Side-chain changes in a nanobody against a putative transcriptional regulator from Bacteroidota

Target, possibly a single domain of the protein: MEKFGLYIRTLREQAKLPLRKLASSLDIDQSTLSKIERGERQFTSDMVPKLAKVFSIEYKNLQIMFLKEKLLSDLTNQDFAIEALTEVQKELKG

Starting nanobody, numbered sequentially along the chain: QVQLVESGGGLVQAGGSLRLSCAASRSDANLVYVGWYRQAPGKQRELVADIRPLNKINYADSVKGRFTIARDNAKNTAYLQMNSLKPEDTAVYYCNALVAARIVLDLWGQGTQVTVSS

The predicted pose of the binder on its target:
Amino acid sequence: MEKFGLYIRTLREQAKLPLRKLASSLDIDQSTLSKIERGERQFTSDMVPKLAKVFSIEYKNLQIMFLKEKLLSDLTNQDFAIEALTEVQKELKG
Amino acid sequence: QVQLVESGGGLVQAGGSLRLSCAASRSDANLVYVGWYRQAPGKQRELVADIRPLNKINYADSVKGRFTIARDNAKNTAYLQMNSLKPEDTAVYYCNALVAARIVLDLWGQGTQVTVSS
């Protein structure tokens, strides 16, 4: 999850987009976005389509990265994480 | 297409040193994140060190004071200097980079084996 926040922060800085303008596009306050970019809070799934639009990134690709980083944040250093993911994959397949 | 090529692994005695290199195949690729990870047999891949925005460097507790990460932007190459190596450092080491483009490119090298003998 920290890599997702770092990626978005870098894109914002490269675009010279002020923190307040990105926060407005996400419908959150500046302090919340600042905490997210430092890894102290997380982006939410409703923000990903907005981020894709702001930065002209393909939504599917950004959504996959978001979900992967969220799962890694929860599962890294957890016993039986791979086995649990296998069961999740089975349940999500139709 | 951008690829990451790792080198510098090998067999070394405990207390020895190695320097790993990770070169991006294109010097103009916009690498927004660079990190070194390692994976020992039967264990999960773990972060060793990374370079974050504003050149903030992060190390795993197990390698602090022994390993140094650096980046040469002109060559688009990242380095991991590993000193005072221990048998516990034995692993396959992977370079990871995020490239900024119209899609997110999350690139991994093929891995380089580091083996530390006692």
């Amino acid at each position: 999850m920290e890599k997702f926040g770092l990626y978005i922060r870098t894109l914002r800085e490269q675009a010279k987009l002020p923190l307040r303008k990105l926060a407005s596009s996400l419908d959150i306050d500046q302090s919340t976005l600042s905490k997210i970019e430092r890894g102290e809070r997380q982006f939410t799934s409703d923000m990903v389509p907005k981020l894709a639009k702001v930065f002209s990134i393909e939504y599917k690709n950004l959504q996959i990265m978001f979900l992967k980083e969220k799962l890694l944040s929860d599962l890294t250093n957890q016993d039986f994480a791979i086995e649990a993911l296998t069961e999740v994959q089975k349940e999500l397949k139709g | 297409q951008v690829q990451l090529v790792e080198s510098g692994g090998g067999l070394v005695q405990a207390g020895g040193s190695l320097r790993l290199s990770c070169a991006a195949s294109r010097s103009d690729a916009n690498l927004v994140y660079v990190g070194w990870y390692r994976q020992a047999p039967g264990k999960q891949r773990e972060l060793v060190a990374d370079i974050r925005p504003l050149n903030k460097i992060n190390y795993a507790d197990s390698v602090k004071g022994r390993f140094t990460i650096a980046r040469d932007n002109a060559k688009n190459t990242a380095y991991l200097q590993m000193n005072s190596l221990k048998p516990e450092d034995t692993a396959v080491y992977y370079c990871n980079a995020l490239v900024a483009a119209r899609i997110v490119l999350d690139l991994w090298g093929q891995g380089t084996q580091v083996t530390v003998s006692s």

All structures and binding effects described here were computed, and none was measured.

1. Pro53Ile and Leu54Tyr in CDR2 were combined with Leu98Asp in CDR3. Predicted binding was greatly reduced. In the starting design, Pro53 lay against target Leu6, Leu54 only grazed target Arg9, and Leu98 packed on target Lys3, Tyr7 and Met65. The variant had no reliable pose, but putting a charge among these largely nonpolar contacts was one plausible cost. The starting design remained the template.

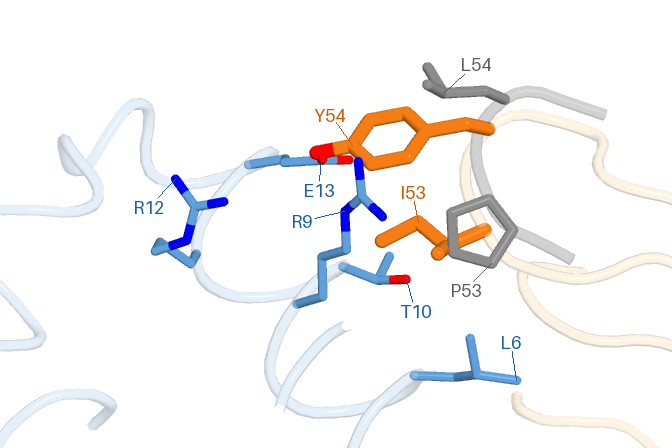
Pro53Ile and Leu54Tyr, laid onto the earlier pose near target Leu6 and Arg9, with old side chains gray, new ones orange and target residues blue. These views use one predicted model apiece and draw its polar contacts as dashes; the text follows the consensus of the predictions, so the two can differ.

2. With Ile103Thr and Val104Phe in CDR3, the modelled interaction got weaker. Ile103 had rested on target Glu58 and Asn61, while Val104 sat among target Tyr7, Asn61, Leu62 and Met65. A phenyl ring may have been too bulky there, although the new pose was too uncertain to show this.

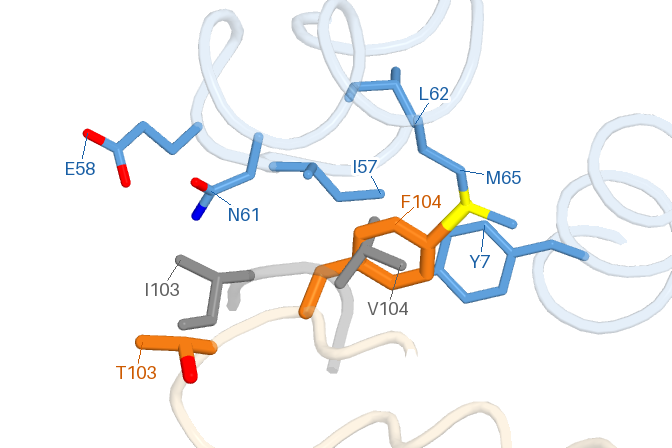
Val104Phe and Ile103Thr with target Tyr7, Glu58, Asn61, Leu62 and Met65.

3. Asn30Asp in CDR1 was paired with Ile103Thr, and predicted binding was improved. Both positions gave up contacts: Asp30 lost the hydrogen bond to target Gln14, and Thr103 left target Glu58 and Asn61 to brush Gln14. The nanobody shifted, so that its Leu98 reached target Leu6, its Val104 reached target Thr10, and the backbone of its Ala101 bonded to Gln14. Binder Val32 and Gln44 lost contacts in the move. The benefit probably came from this reseating and could not be assigned to either mutation alone. The variant became the template.

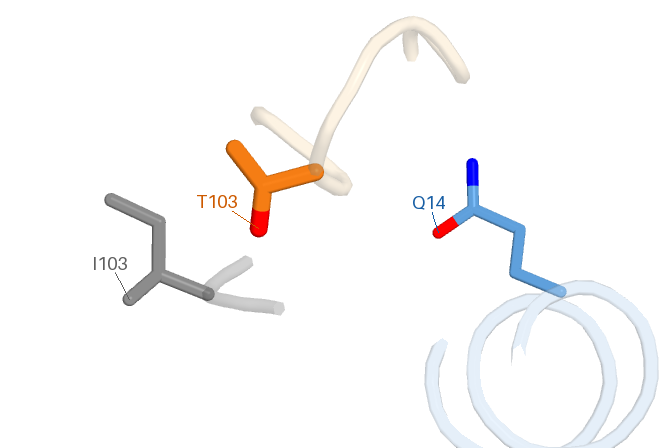
Ile103Thr near target Gln14, with the old binder laid onto the new pose.

4. The variant with Tyr33Thr in CDR1, Pro53Tyr in CDR2 and the reversion Thr103Ile was far inferior by the score. Tyr33 had packed on target Lys3, and Pro53 on target Leu6. Threonine may have been too short for the first contact, and tyrosine too large for the second. No dependable pose emerged to separate these effects from the reversion.

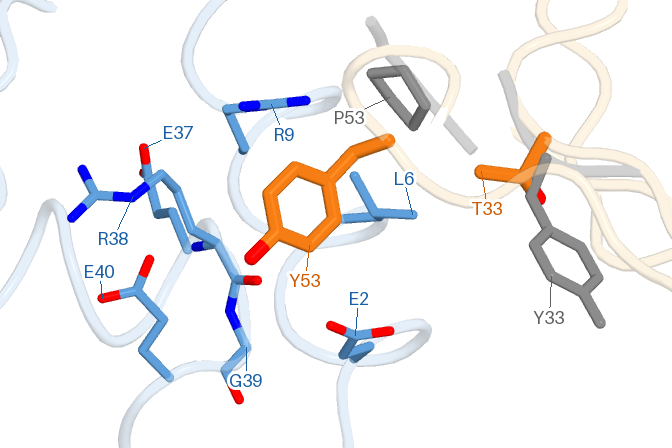
Pro53Tyr and Tyr33Thr, laid onto the earlier pose near target Glu2, Leu6 and Arg9.

5. Ala101Gly and Val104Ile, both in CDR3, were together predicted to be harmful. The binder slid toward its original placement. Gly101 lost the backbone hydrogen bond to target Gln14, and Ile104 kept target Tyr7 but exchanged Thr10 and Leu11 for Ile57, Leu62 and Met65. Binder Arg102 regained a backbone bond to target Glu58, while Tyr33 and Leu98 let go of target Lys3 and Leu6, respectively. A more flexible loop may have allowed the slide.

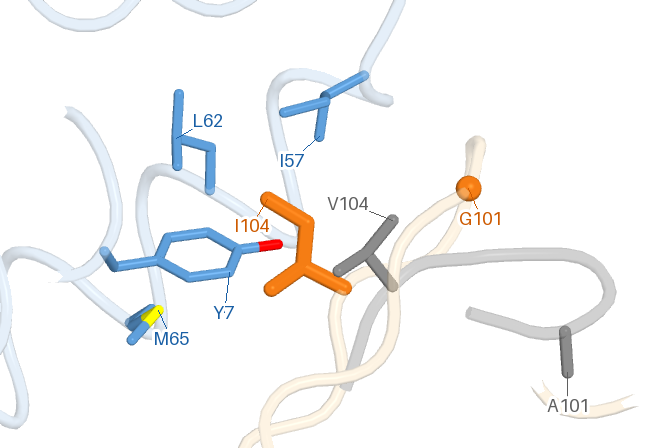
Val104Ile and Ala101Gly with target Tyr7, Ile57, Leu62 and Met65, the old binder laid onto the new pose.

6. Carrying Arg102Gly and Val104Ile in CDR3, the nanobody was predicted to bind much more weakly. Position 102 only skimmed target Gln14 before and after, and Ile104 added Gln14 to its packing on target Tyr7, Thr10 and Leu11. Binder Tyr33 also gained target Met1, but Ala101 lost its backbone bond to Gln14. Glycine may have loosened the loop, though the contacts hardly explained so large a drop.

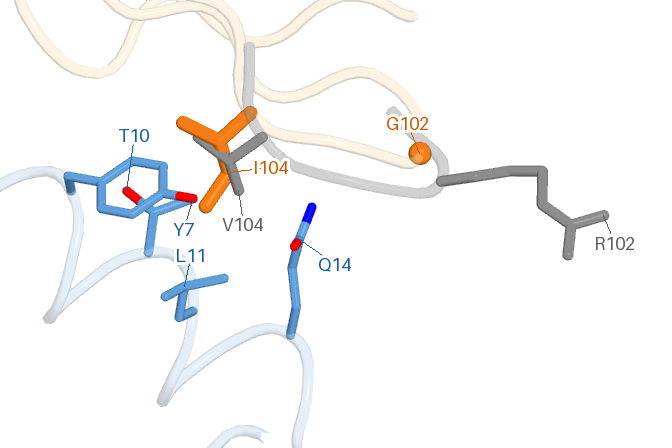
Val104Ile and Arg102Gly with target Tyr7, Thr10, Leu11 and Gln14.

7. Lys56Arg in CDR2, with Leu98Gln and Ala101Ile in CDR3, made the modelled interaction much weaker and left the pose undetermined. Lys56 had made no steady contact. Leu98 had covered target Lys3, Leu6 and Tyr7, a surface probably less suited to an amide, and branched isoleucine may have disturbed the backbone bond from position 101 to target Gln14.

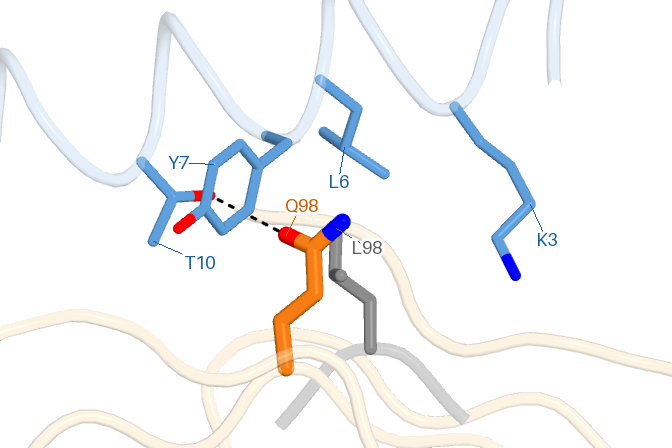
Leu98Gln with target Lys3, Leu6, Tyr7 and Thr10.

8. Pro53Ile in CDR2 and Asn96Gly in CDR3 were predicted to be very harmful as a pair. Pro53 had touched target Leu6, and Asn96 had hydrogen-bonded to target Lys3. Glycine had no side chain for that bond, and losing proline may have relaxed CDR2. The variant could not be placed with confidence.

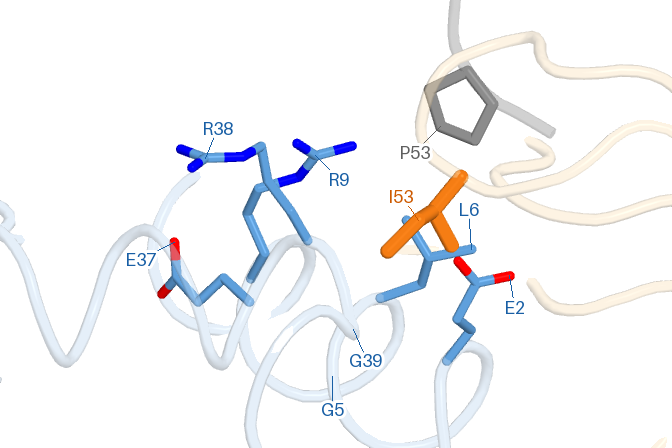
Pro53Ile, laid onto the earlier pose near target Glu2, Gly5, Leu6 and Arg9.

9. After Leu98Ser and Asp106Lys in CDR3, predicted binding was essentially unchanged. Leu98 had packed on target Lys3, Leu6 and Tyr7, and Asp106 had formed salt bridges with target Lys3 and Lys68, despite lying near target Glu69. The variant adopted a different pose in which Ser98 hydrogen-bonded to target Gln14 and Lys106 packed on it. The tie therefore said little about tolerance in the original arrangement, and the template was kept.

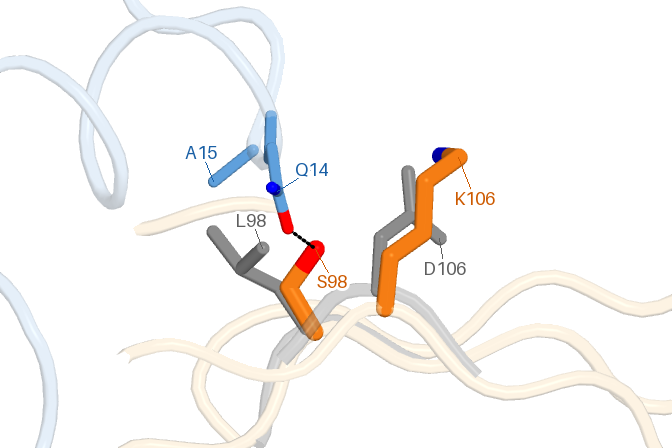
Leu98Ser and Asp106Lys near target Gln14 and Ala15, with the old binder laid onto the new pose.

10. Arg52Val in CDR2 and Asn96Pro in CDR3 sharply reduced predicted binding. Arg52 had packed on target Glu2 and formed a salt bridge with it, while Asn96 bonded to target Lys3. Neither replacement could make those polar interactions, and proline may also have distorted the base of CDR3. No convincing pose was found.

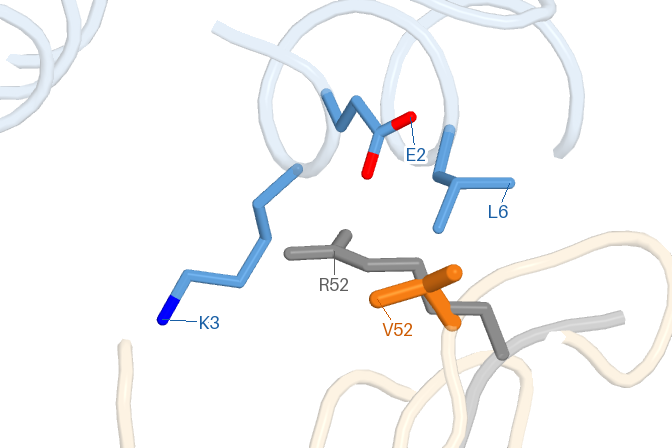
Arg52Val, laid onto the earlier pose near target Glu2, Lys3 and Leu6.

11. A variant with Ala101Gly, Val104Gly and Asp106Met in CDR3 was predicted to bind far more weakly. It removed the side chain that packed on target Tyr7, Thr10 and Leu11, and the charge that paired with target Lys3 and Lys68. Two glycines may also have unsettled the backbone bond to target Gln14, but the pose was too doubtful to tell.

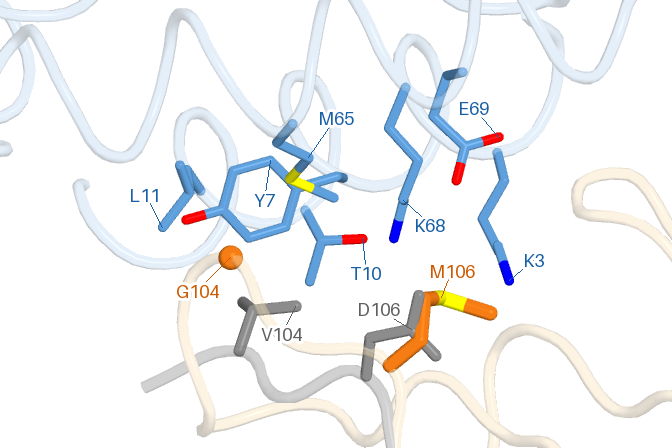
Val104Gly and Asp106Met, laid onto the earlier pose near target Tyr7, Thr10, Leu11, Lys3 and Lys68.

12. Arg52Tyr in CDR2 joined Ala101Gly and Val104Ile in CDR3, and the modelled interaction got much stronger. Tyr52 gave up the salt bridge to target Glu2 but packed across Glu2, Lys3 and Leu6, while binder Lys56 also came against Glu2. Gly101 kept the backbone bond to target Gln14, and Ile104 covered target Tyr7, Thr10, Leu11 and Gln14. Only Arg52Tyr distinguished this variant from variant 5, so tyrosine made the difference in this background, probably by holding the binder in place with its broad ring. The variant became the template.

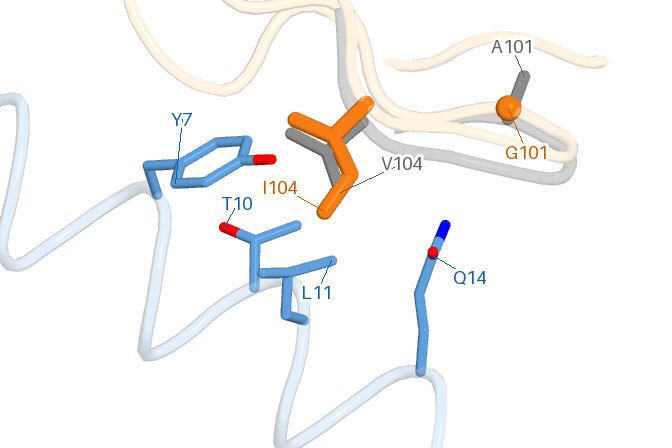
Val104Ile and Ala101Gly with target Tyr7, Thr10, Leu11 and Gln14.

13. The reversions Tyr52Arg and Ile104Val gave a variant that was far inferior by the score. Arg52 touched only target Leu6, and Val104 moved back among target Tyr7, Asn61, Leu62 and Met65. Binder Val32 and Leu98 gained some packing, but framework Gln44 lost its hydrogen bonds to the backbone of target Gln78, Ala81 and Ile82. As in variant 5, Gly101 without Tyr52 coincided with a slide toward the original placement.

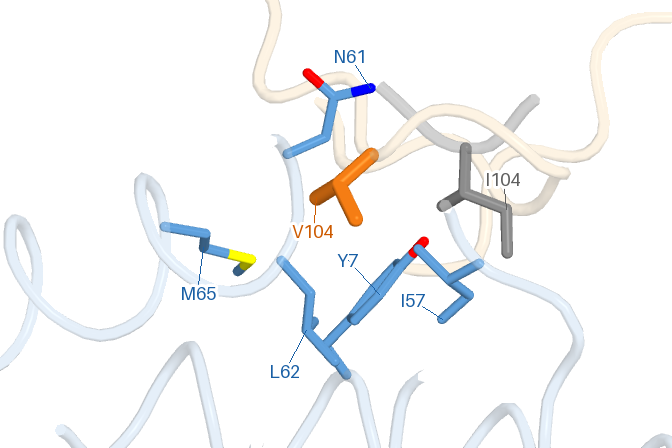
Ile104Val with target Tyr7, Asn61, Leu62 and Met65, the old binder laid onto the new pose.

14. Leu98Glu and Asp106Glu in CDR3 greatly reduced predicted binding, leaving no trustworthy pose. The first put a charge where leucine had packed on target Leu6 and Tyr7. The second kept the negative charge suited to target Lys3 and Lys68, but the longer side chain may have fitted them poorly or approached target Glu69.

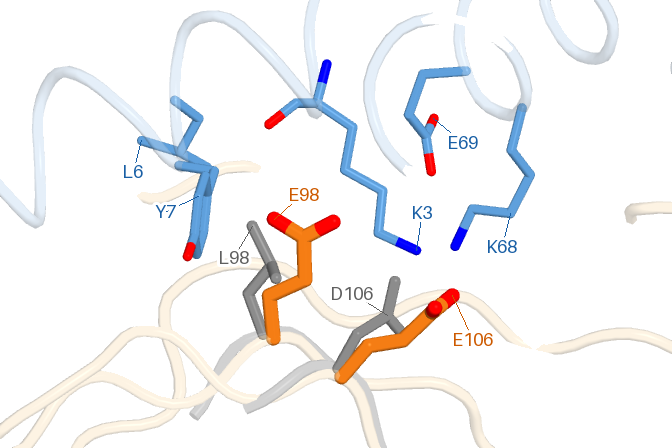
Leu98Glu and Asp106Glu, laid onto the earlier pose near target Lys3, Leu6, Tyr7, Lys68 and Glu69.

15. Tyr33Phe in CDR1, with Leu98Phe and Asp106Asn in CDR3, was predicted to be strongly harmful. Phe33 kept the ring that had met target Lys3, but Phe98 may have crowded target Leu6 and Tyr7, and neutral Asn106 could not form the salt bridges to Lys3 and Lys68. With the placement unresolved, no single cause stood out.

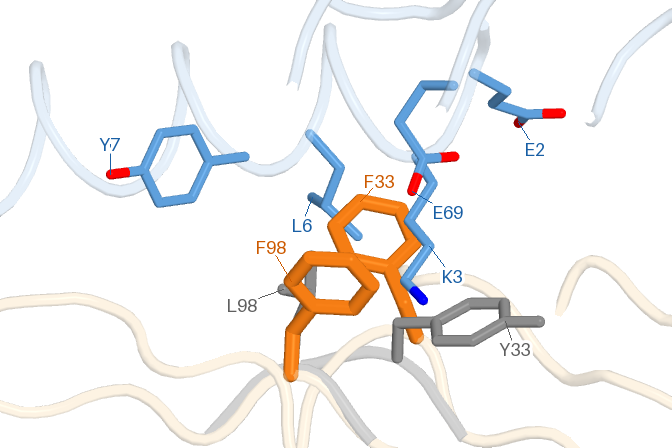
Leu98Phe and Tyr33Phe, laid onto the earlier pose near target Lys3, Leu6 and Tyr7.

16. With Tyr52Asn in CDR2 and Ala100Leu and Gly101Glu in CDR3, the modelled interaction got much weaker. Asparagine was probably too small to span target Glu2, Lys3 and Leu6. Ala100 had lightly touched target Thr10 and Gln14, and larger side chains at 100 and 101 may have disrupted the backbone bond from 101 to Gln14. The variant had no secure pose in which to check this.

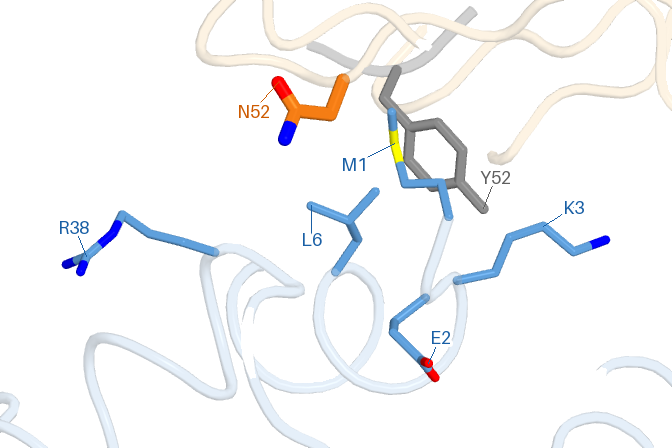
Tyr52Asn with target Glu2, Lys3 and Leu6.

Variant 12 was the best design overall, carrying Asn30Asp, Arg52Tyr, Ala101Gly, Ile103Thr and Val104Ile. Its interface was confidently modelled, and its predicted binding was greatly improved over the start.

Its sequence: QVQLVESGGGLVQAGGSLRLSCAASRSDADLVYVGWYRQAPGKQRELVADIYPLNKINYADSVKGRFTIARDNAKNTAYLQMNSLKPEDTAVYYCNALVAGRTILDLWGQGTQVTVSS

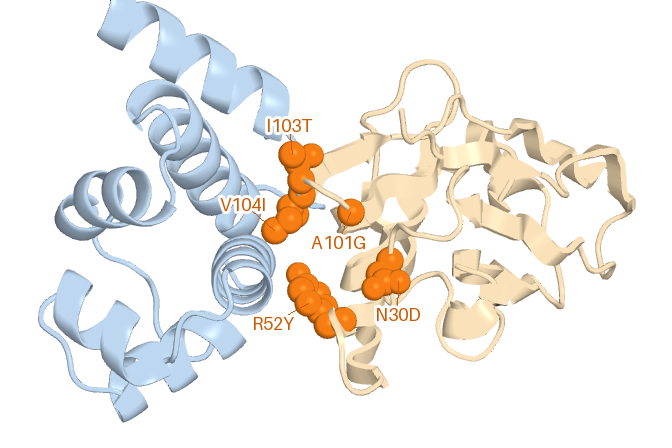
The whole final complex, with the target pale blue, the binder pale orange and side chains that differ from the start as orange spheres.

The predictions favored a binder that covered the helical stretch from target Glu2 to Gln14. The clearest preference was for tyrosine at binder position 52, across target Glu2, Lys3 and Leu6, when Gly101 and Ile104 were present. Medium-sized aliphatic residues suited positions 98 and 104, with leucine on target Leu6 and Tyr7 and isoleucine on Tyr7, Thr10, Leu11 and Gln14. Binder Val32 and Pro53 added packing on Leu6, and Tyr33 on Lys3.

Polar contacts surrounded this core in the favored model. Binder Asn96 bonded to target Lys3, Asp106 paired with Lys3 and Lys68, Lys56 paired with Glu2, and a small residue at 101 offered its backbone to Gln14. Framework Gln44 and Leu47 held a second patch between target Thr76 and Ile82.

The predictions argued against charge or aromatic bulk at 98, phenylalanine or glycine at 104, large residues at 101, small ones at 52, glycine at 102, and replacing Pro53 or Asn96. Changing Asp106 never helped, and it tied only in a different pose. Because every variant combined mutations, these cautions applied more firmly to the combinations than to any single substitution.